Engineer: Our target is a bacterial serine/threonine protein phosphatase: MSRIHKPKRTLVIGDIHGCLSAFDTLLATVNPQQCDQIVTLGDYIDRGPNSKAIINRLIELHRRGQLVALRGNHELMMLRAREGDRYELYHWLTAGGESTLASYSQTATTKGLASIPDEHWNFLENICVNWWETTSHFFVHANVYPNLPLNQQPERMLFWQKFTNPPPHCSGKTMVCGHTSQKSGQPISIGHAICIDTWVYGRGWLTCLDVVSGRIWQANQTGQLQMAWIDDYYQKYSKRYYRA

The starting design is a 75-residue minibinder: MSKEKKEKLKKKFWKIAFKAIKFVTNLSEKEIEKIVKEGLKEFIKELKKDPDFFDDDDDNIAYFAHKWIKGYAER

The two are predicted to dock like this:
Amino acid sequence: MSRIHKPKRTLVIGDIHGCLSAFDTLLATVNPQQCDQIVTLGDYIDRGPNSKAIINRLIELHRRGQLVALRGNHELMMLRAREGDRYELYHWLTAGGESTLASYSQTATTKGLASIPDEHWNFLENICVNWWETTSHFFVHANVYPNLPLNQQPERMLFWQKFTNPPPHCSGKTMVCGHTSQKSGQPISIGHAICIDTWVYGRGWLTCLDVVSGRIWQANQTGQLQMAWIDDYYQKYSKRYYRA
Amino acid sequence: MSKEKKEKLKKKFWKIAFKAIKFVTNLSEKEIEKIVKEGLKEFIKELKKDPDFFDDDDDNIAYFAHKWIKGYAER
């Protein structure tokens, strides 16, 4: 039996935040092939209207063997809220968790937690990973300390540290991350690091990047599309002054 | 970091921490103020260590506040 082999692409998708229309529009245009790897950078839930449906889409991609799904800080907050601690629940709800609960149960109350299927909990807890890497890139939700291996990065960096001129990582690989919403709707590249969180739940876009070609596709919640190249968004890296 | 910016971040921490404790407990406002005052001392220490983590980032102030409050309640 002979198959036509196509070049493998690595297609990275930024923070989705329950934006199902943008996600479906984006994937229809990108048209991933069986040989493609899809990497999603976390923050699938909260703020946007269709968190349940986004998780269902990601589970299906995972079943097809195409998905590496990172965990974002919003997934971490949801998992902690599951454990019943009122401080963890309040933190998640005020960060957008009410919209996630509403997508499962028509209510934004803690009764919505009981409506979340075990399969969705399993996806968030056991299928999502905190980081992933290839020969030339690594993928994290937020950021890293430049002098630590990925498996030693603390929660504060992986999930919470914003994209503010990060220095090159000691691996020499290019970081691709989300988390820090670019309210211009434009991704940012500083050469050794790329952020593709482009604020889809607001007035921005959901971004997909082919990390090899540099091709970008963007879609929004009203079905609009645009395309670009990551090099169009290059900003020169400058080492920061130490401030006493 | 300027004195004015530090005061702005301290006010944000206070507001976030106060609201969180008020939501999850039945403590009086005076009791809540005592707890938040302790947390503010720790926030100031962390702000000196890593001001960029908190600068213009209400979510990261909230992250620290909720983590500290949970640890305080467990003591």

How does it sit?

Analyst: All structures and binding effects here are computed from modelled interfaces, not measured. The binder's first helix lies against target Arg86, Tyr87 and Tyr90. Its third helix runs past target Asp85, Tyr87, Glu88, His91 and Trp160, and the preceding loop meets target Arg156 and the stretch from Trp160 to Lys162.

Engineer: Binder His66, in the third helix, rests against target Tyr90 and His91. Does p.His66Ile bind more tightly than the starting design?

Analyst: Yes, it is predicted to, and it becomes the running best. Ile66 contacts target Tyr87 and His91, and the binder loop gains hydrogen bonds to target Gln161 and Lys162, though binder Tyr63 loses one to target Glu155. A branched hydrophobic side chain may suit these aromatic rings better than polar histidine.

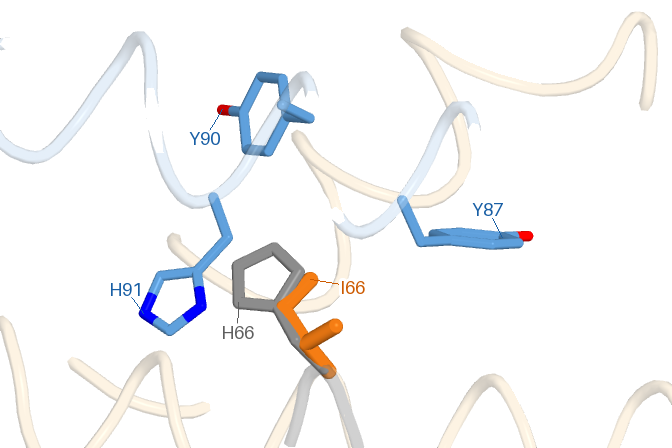
The p.His66Ile site, with the old side chain gray, the new one orange, and target Tyr87, Tyr90 and His91 blue. The close-ups each come from a single predicted structure, whose polar contacts are dashed; the text follows the consensus of the predictions, so the two can differ.

Engineer: Binder Asp55, in the loop, has a backbone hydrogen bond with target Lys162. Does p.Asp55Asn retain less affinity than the running best?

Analyst: No, predicted affinity is about the same. The bond persists, presumably because it needs no side-chain charge.

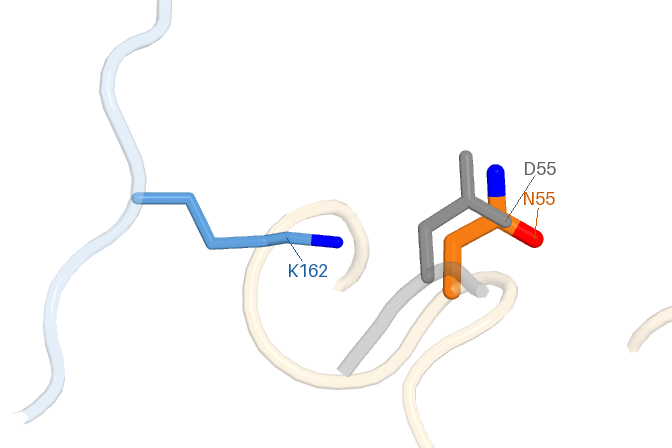
The p.Asp55Asn mutation beside target Lys162.

Engineer: Binder Asn60, in the third helix, hydrogen-bonds to the backbone of target Trp160. In which direction does p.Asn60Gln push binding?

Analyst: Predicted binding stays put, so Asn60 remains. Gln60 keeps that bond and leans on target Trp160 and Lys162, while the loop trades hydrogen bonds for a salt bridge. The longer amide seems to do the same job.

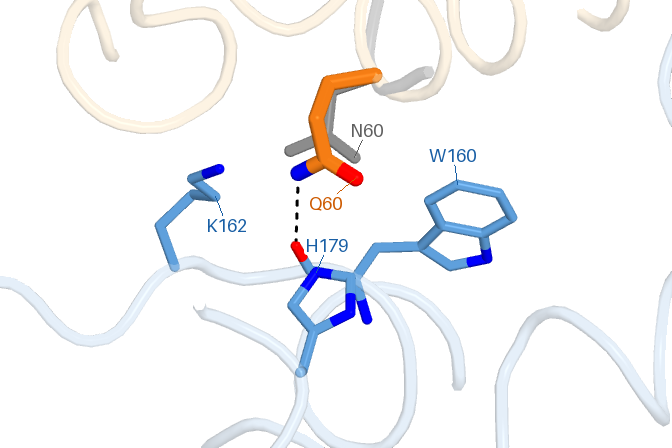
The p.Asn60Gln mutation with target Trp160, Lys162 and His179.

Engineer: Would p.Asn60Trp, replacing that same hydrogen-bonding amide with an indole, improve on the running best?

Analyst: No, it is a large predicted setback. Trp60 lies against target Arg156, the bond to target Trp160 disappears, and binder Phe53 loses its contact with Trp160 too. The bulky ring probably both removes a polar anchor and disturbs the neighbouring loop.

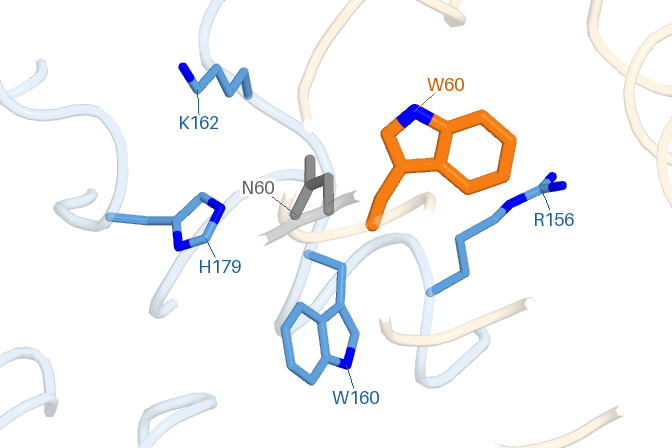
The p.Asn60Trp mutation with target Arg156, Trp160, Lys162 and His179.

Engineer: Binder Ala62, in the third helix, only grazes target His91. Does p.Ala62Gly bind more tightly than the running best?

Analyst: Yes, modelled binding is tighter, and the running best now carries Gly62 with Ile66. Glycine also hardly meets His91, but binder Tyr63 exchanges its packing against that residue for a backbone hydrogen bond, and binder Asp57 gains a salt bridge to target Lys162. Glycine usually destabilizes helices, yet dropping the methyl may let this one settle closer.

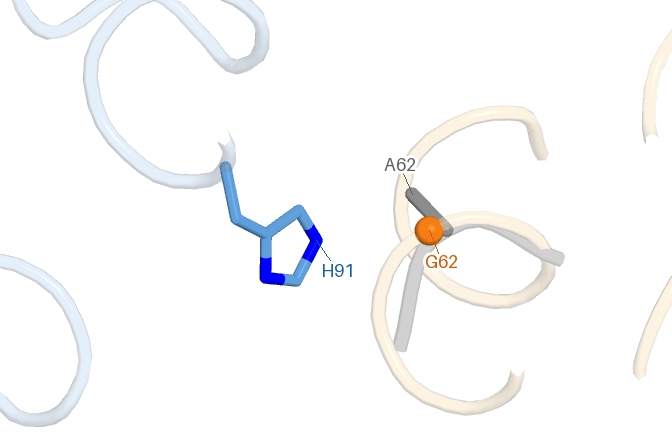
The p.Ala62Gly mutation beside target His91.

Engineer: Binder Lys19, in the first helix, just brushes target Tyr90. Does the p.Lys19Asn mutant lose affinity?

Analyst: No, it is expected to hold about the same. Asn19 is equally peripheral, which probably explains the tolerance.

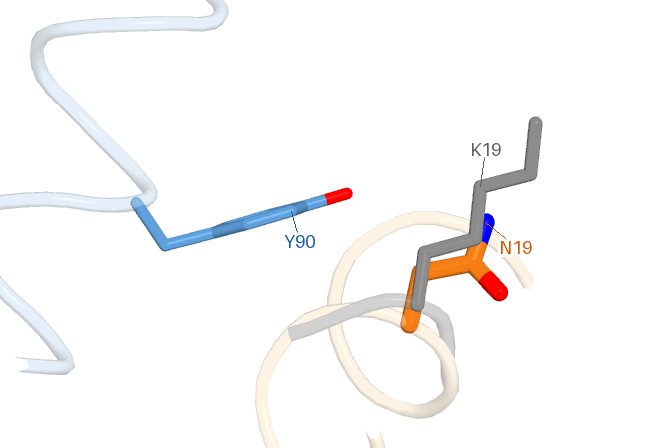
The p.Lys19Asn mutation near target Tyr90.

Engineer: Binder Ile21, in the same helix, scarcely reaches target Tyr87. Which way does p.Ile21Val move binding?

Analyst: Neither way, in the prediction. Val21 stays at the fringe of Tyr87, so the missing carbon apparently contributes little.

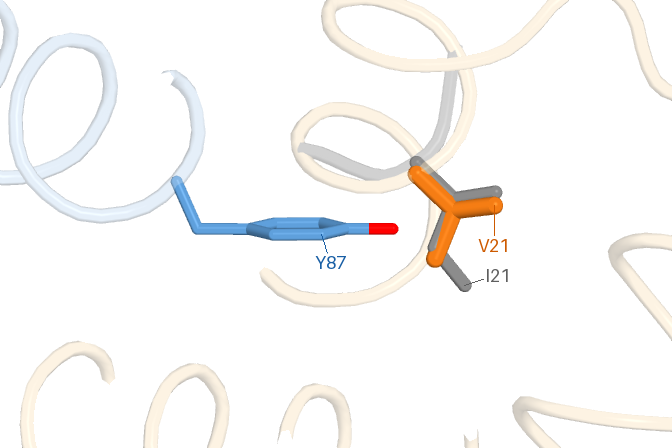
The p.Ile21Val mutation near target Tyr87.

Engineer: Binder Trp68, in the third helix, has no lasting contact with the target. Would p.Trp68Phe be an improvement?

Analyst: No, the computed change is lateral. Phe68 also stays off the interface, and binder Ala20 loses contact with target Tyr87 at no evident cost.

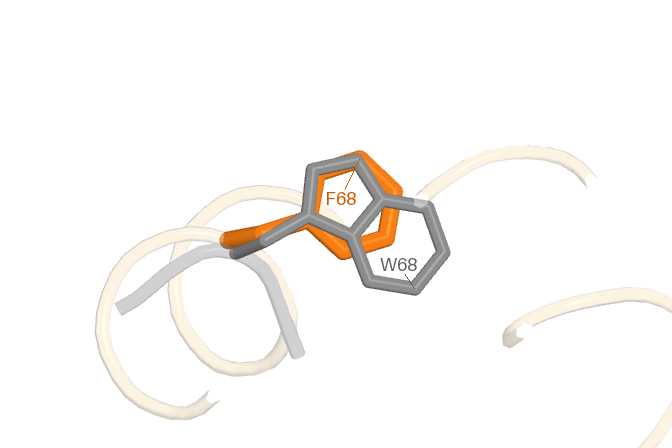
The binder's side chains at the p.Trp68Phe site.

Engineer: Binder Asp59, in the third helix, has a salt bridge to target Arg47, a backbone hydrogen bond with His91 and contact with Ala95. Does p.Asp59Asn bind more tightly than the running best?

Analyst: No, predicted binding is essentially unchanged. Asn59 gives up the salt bridge but keeps the other contacts, suggesting the charge is dispensable. The cost of shedding water often offsets such pairing.

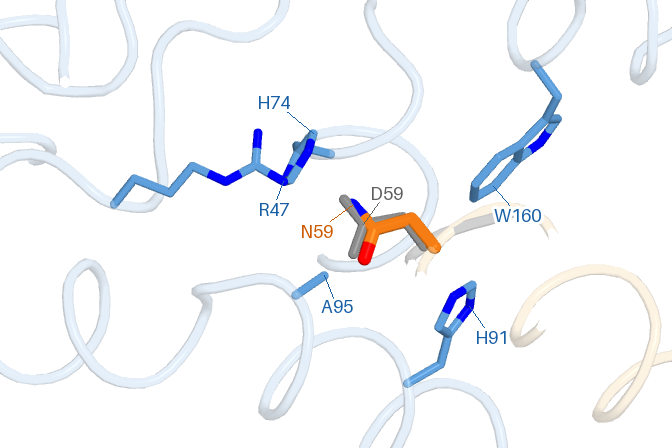
The p.Asp59Asn mutation with target Arg47, His74, His91, Ala95 and Trp160.

Engineer: With Gly62 in place, binder Asp55 still has its backbone bond to target Lys162. Does p.Asp55Asn cost affinity in this setting?

Analyst: No, computed affinity again holds level. Asn55 preserves the bond, and the running best keeps Asp55.

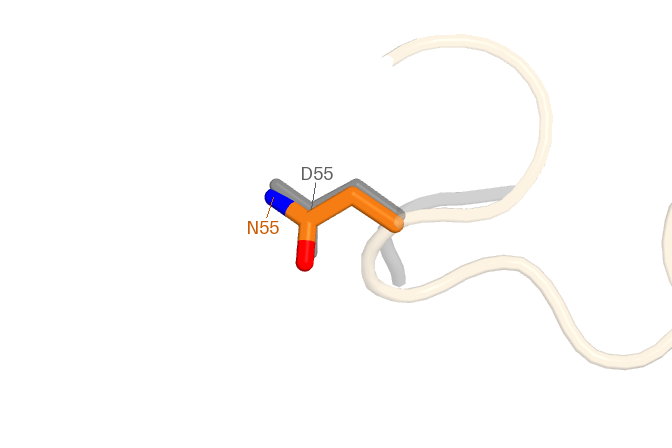
The binder's side chains at the p.Asp55Asn site.

Engineer: Binder Tyr63, in the third helix, sits against target Trp160 and has a backbone hydrogen bond with His91. Where does p.Tyr63Phe take binding?

Analyst: Nowhere much, by prediction. Phe63 maintains both interactions, so the hydroxyl appears unnecessary.

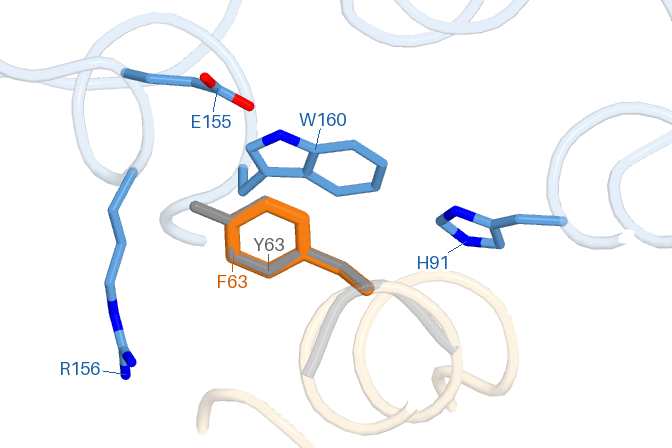
The p.Tyr63Phe mutation with target His91, Glu155, Arg156 and Trp160.

Engineer: Binder Ile66 nestles against target Tyr87 and His91. Would swapping the running best for the p.Ile66Val mutant help?

Analyst: No, it is predicted to be a sideways step. Val66 touches the same rings, so a smaller branched hydrophobic residue seems sufficient. Ile66 stays.

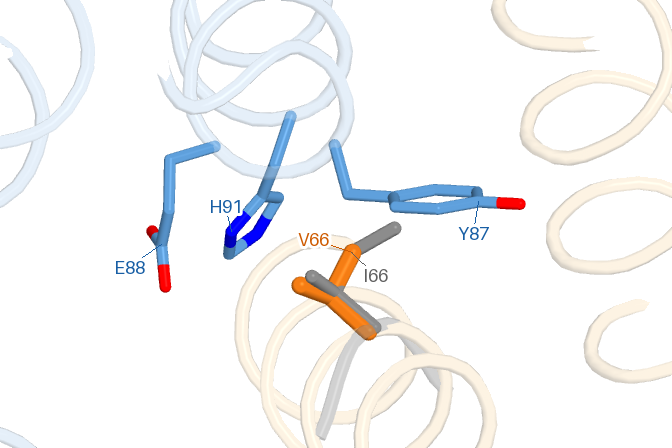
The p.Ile66Val mutation with target Tyr87, Glu88 and His91.

Engineer: Binder Asn60 still bonds to the backbone of target Trp160. Does p.Asn60Met tighten binding?

Analyst: No, predicted binding is weaker. Met60 touches target Trp160 and His179 but cannot donate the hydrogen bond, and the loop loses a bond to target Gln161 and contact with Thr164. Together with the glutamine and tryptophan mutants, this suggests that packing cannot replace the amide.

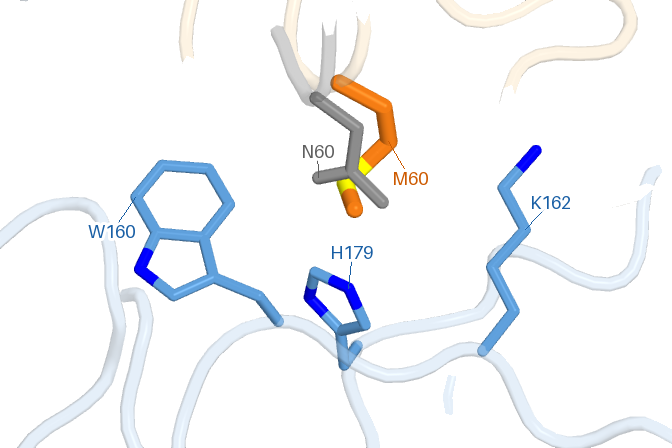
The p.Asn60Met mutation with target Trp160, Lys162 and His179.

Engineer: Binder Phe53, in the loop, presses against target Arg156, Trp160 and Gln161. Does p.Phe53Ala retain less affinity than the running best?

Analyst: Yes, it is predicted to retain less. Ala53 loses those contacts and only skims target Lys162. A methyl group probably cannot fill the space the ring occupies.

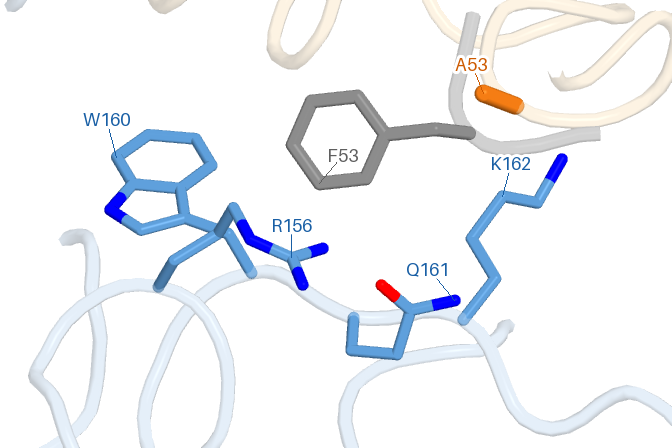
The p.Phe53Ala mutation with target Arg156, Trp160, Gln161 and Lys162.

Engineer: Binder Ile69, in the third helix, leans on target Tyr87. In which direction does p.Ile69Leu push binding?

Analyst: Modelled binding stays where it is. Leu69 keeps the contact, so either isomer seems to fit. Binder Lys70 loses its salt bridge to target Asp85 but gains packing against Glu88.

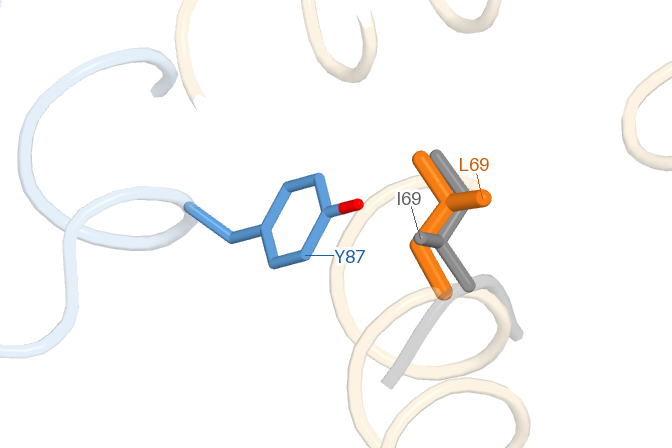
The p.Ile69Leu mutation beside target Tyr87.

Engineer: Which design comes out best overall?

Analyst: The one combining p.His66Ile and p.Ala62Gly. It is predicted to bind far better than the start, with a confidently modelled interface. Its sequence is: MSKEKKEKLKKKFWKIAFKAIKFVTNLSEKEIEKIVKEGLKEFIKELKKDPDFFDDDDDNIGYFAIKWIKGYAER

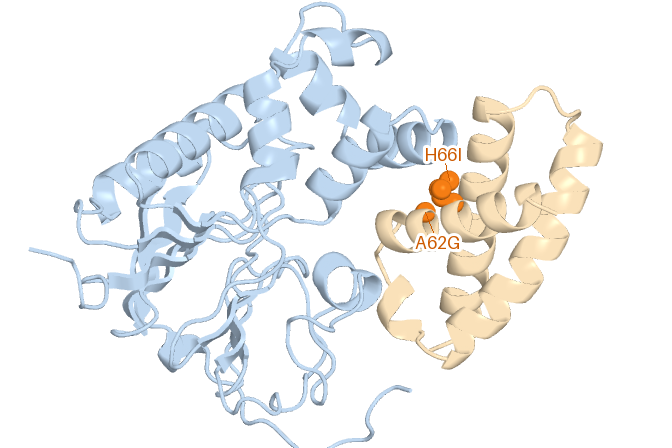
The final complex, with the target pale blue, the binder pale orange and the changes p.Ala62Gly and p.His66Ile as orange spheres.

Engineer: What does this target want from a binder?

Analyst: The predictions favor covering two patches. Around target Trp160, they favor a large side chain such as phenylalanine at binder position 53, and an amide, asparagine or glutamine, at 60 to bond with the target backbone. Either tyrosine or phenylalanine serves at 63. Around target Tyr87 and His91, they favor isoleucine or valine at binder position 66 and glycine at 62, with isoleucine or leucine at 69.

Binder positions 19, 21 and 68 tolerate the substitutions tried, and the charges at 55 and 59 each appear optional. The predictions argue against histidine at 66, shrinking Phe53 to alanine, and replacing the amide at 60 with a hydrophobic side chain, especially one as bulky as tryptophan.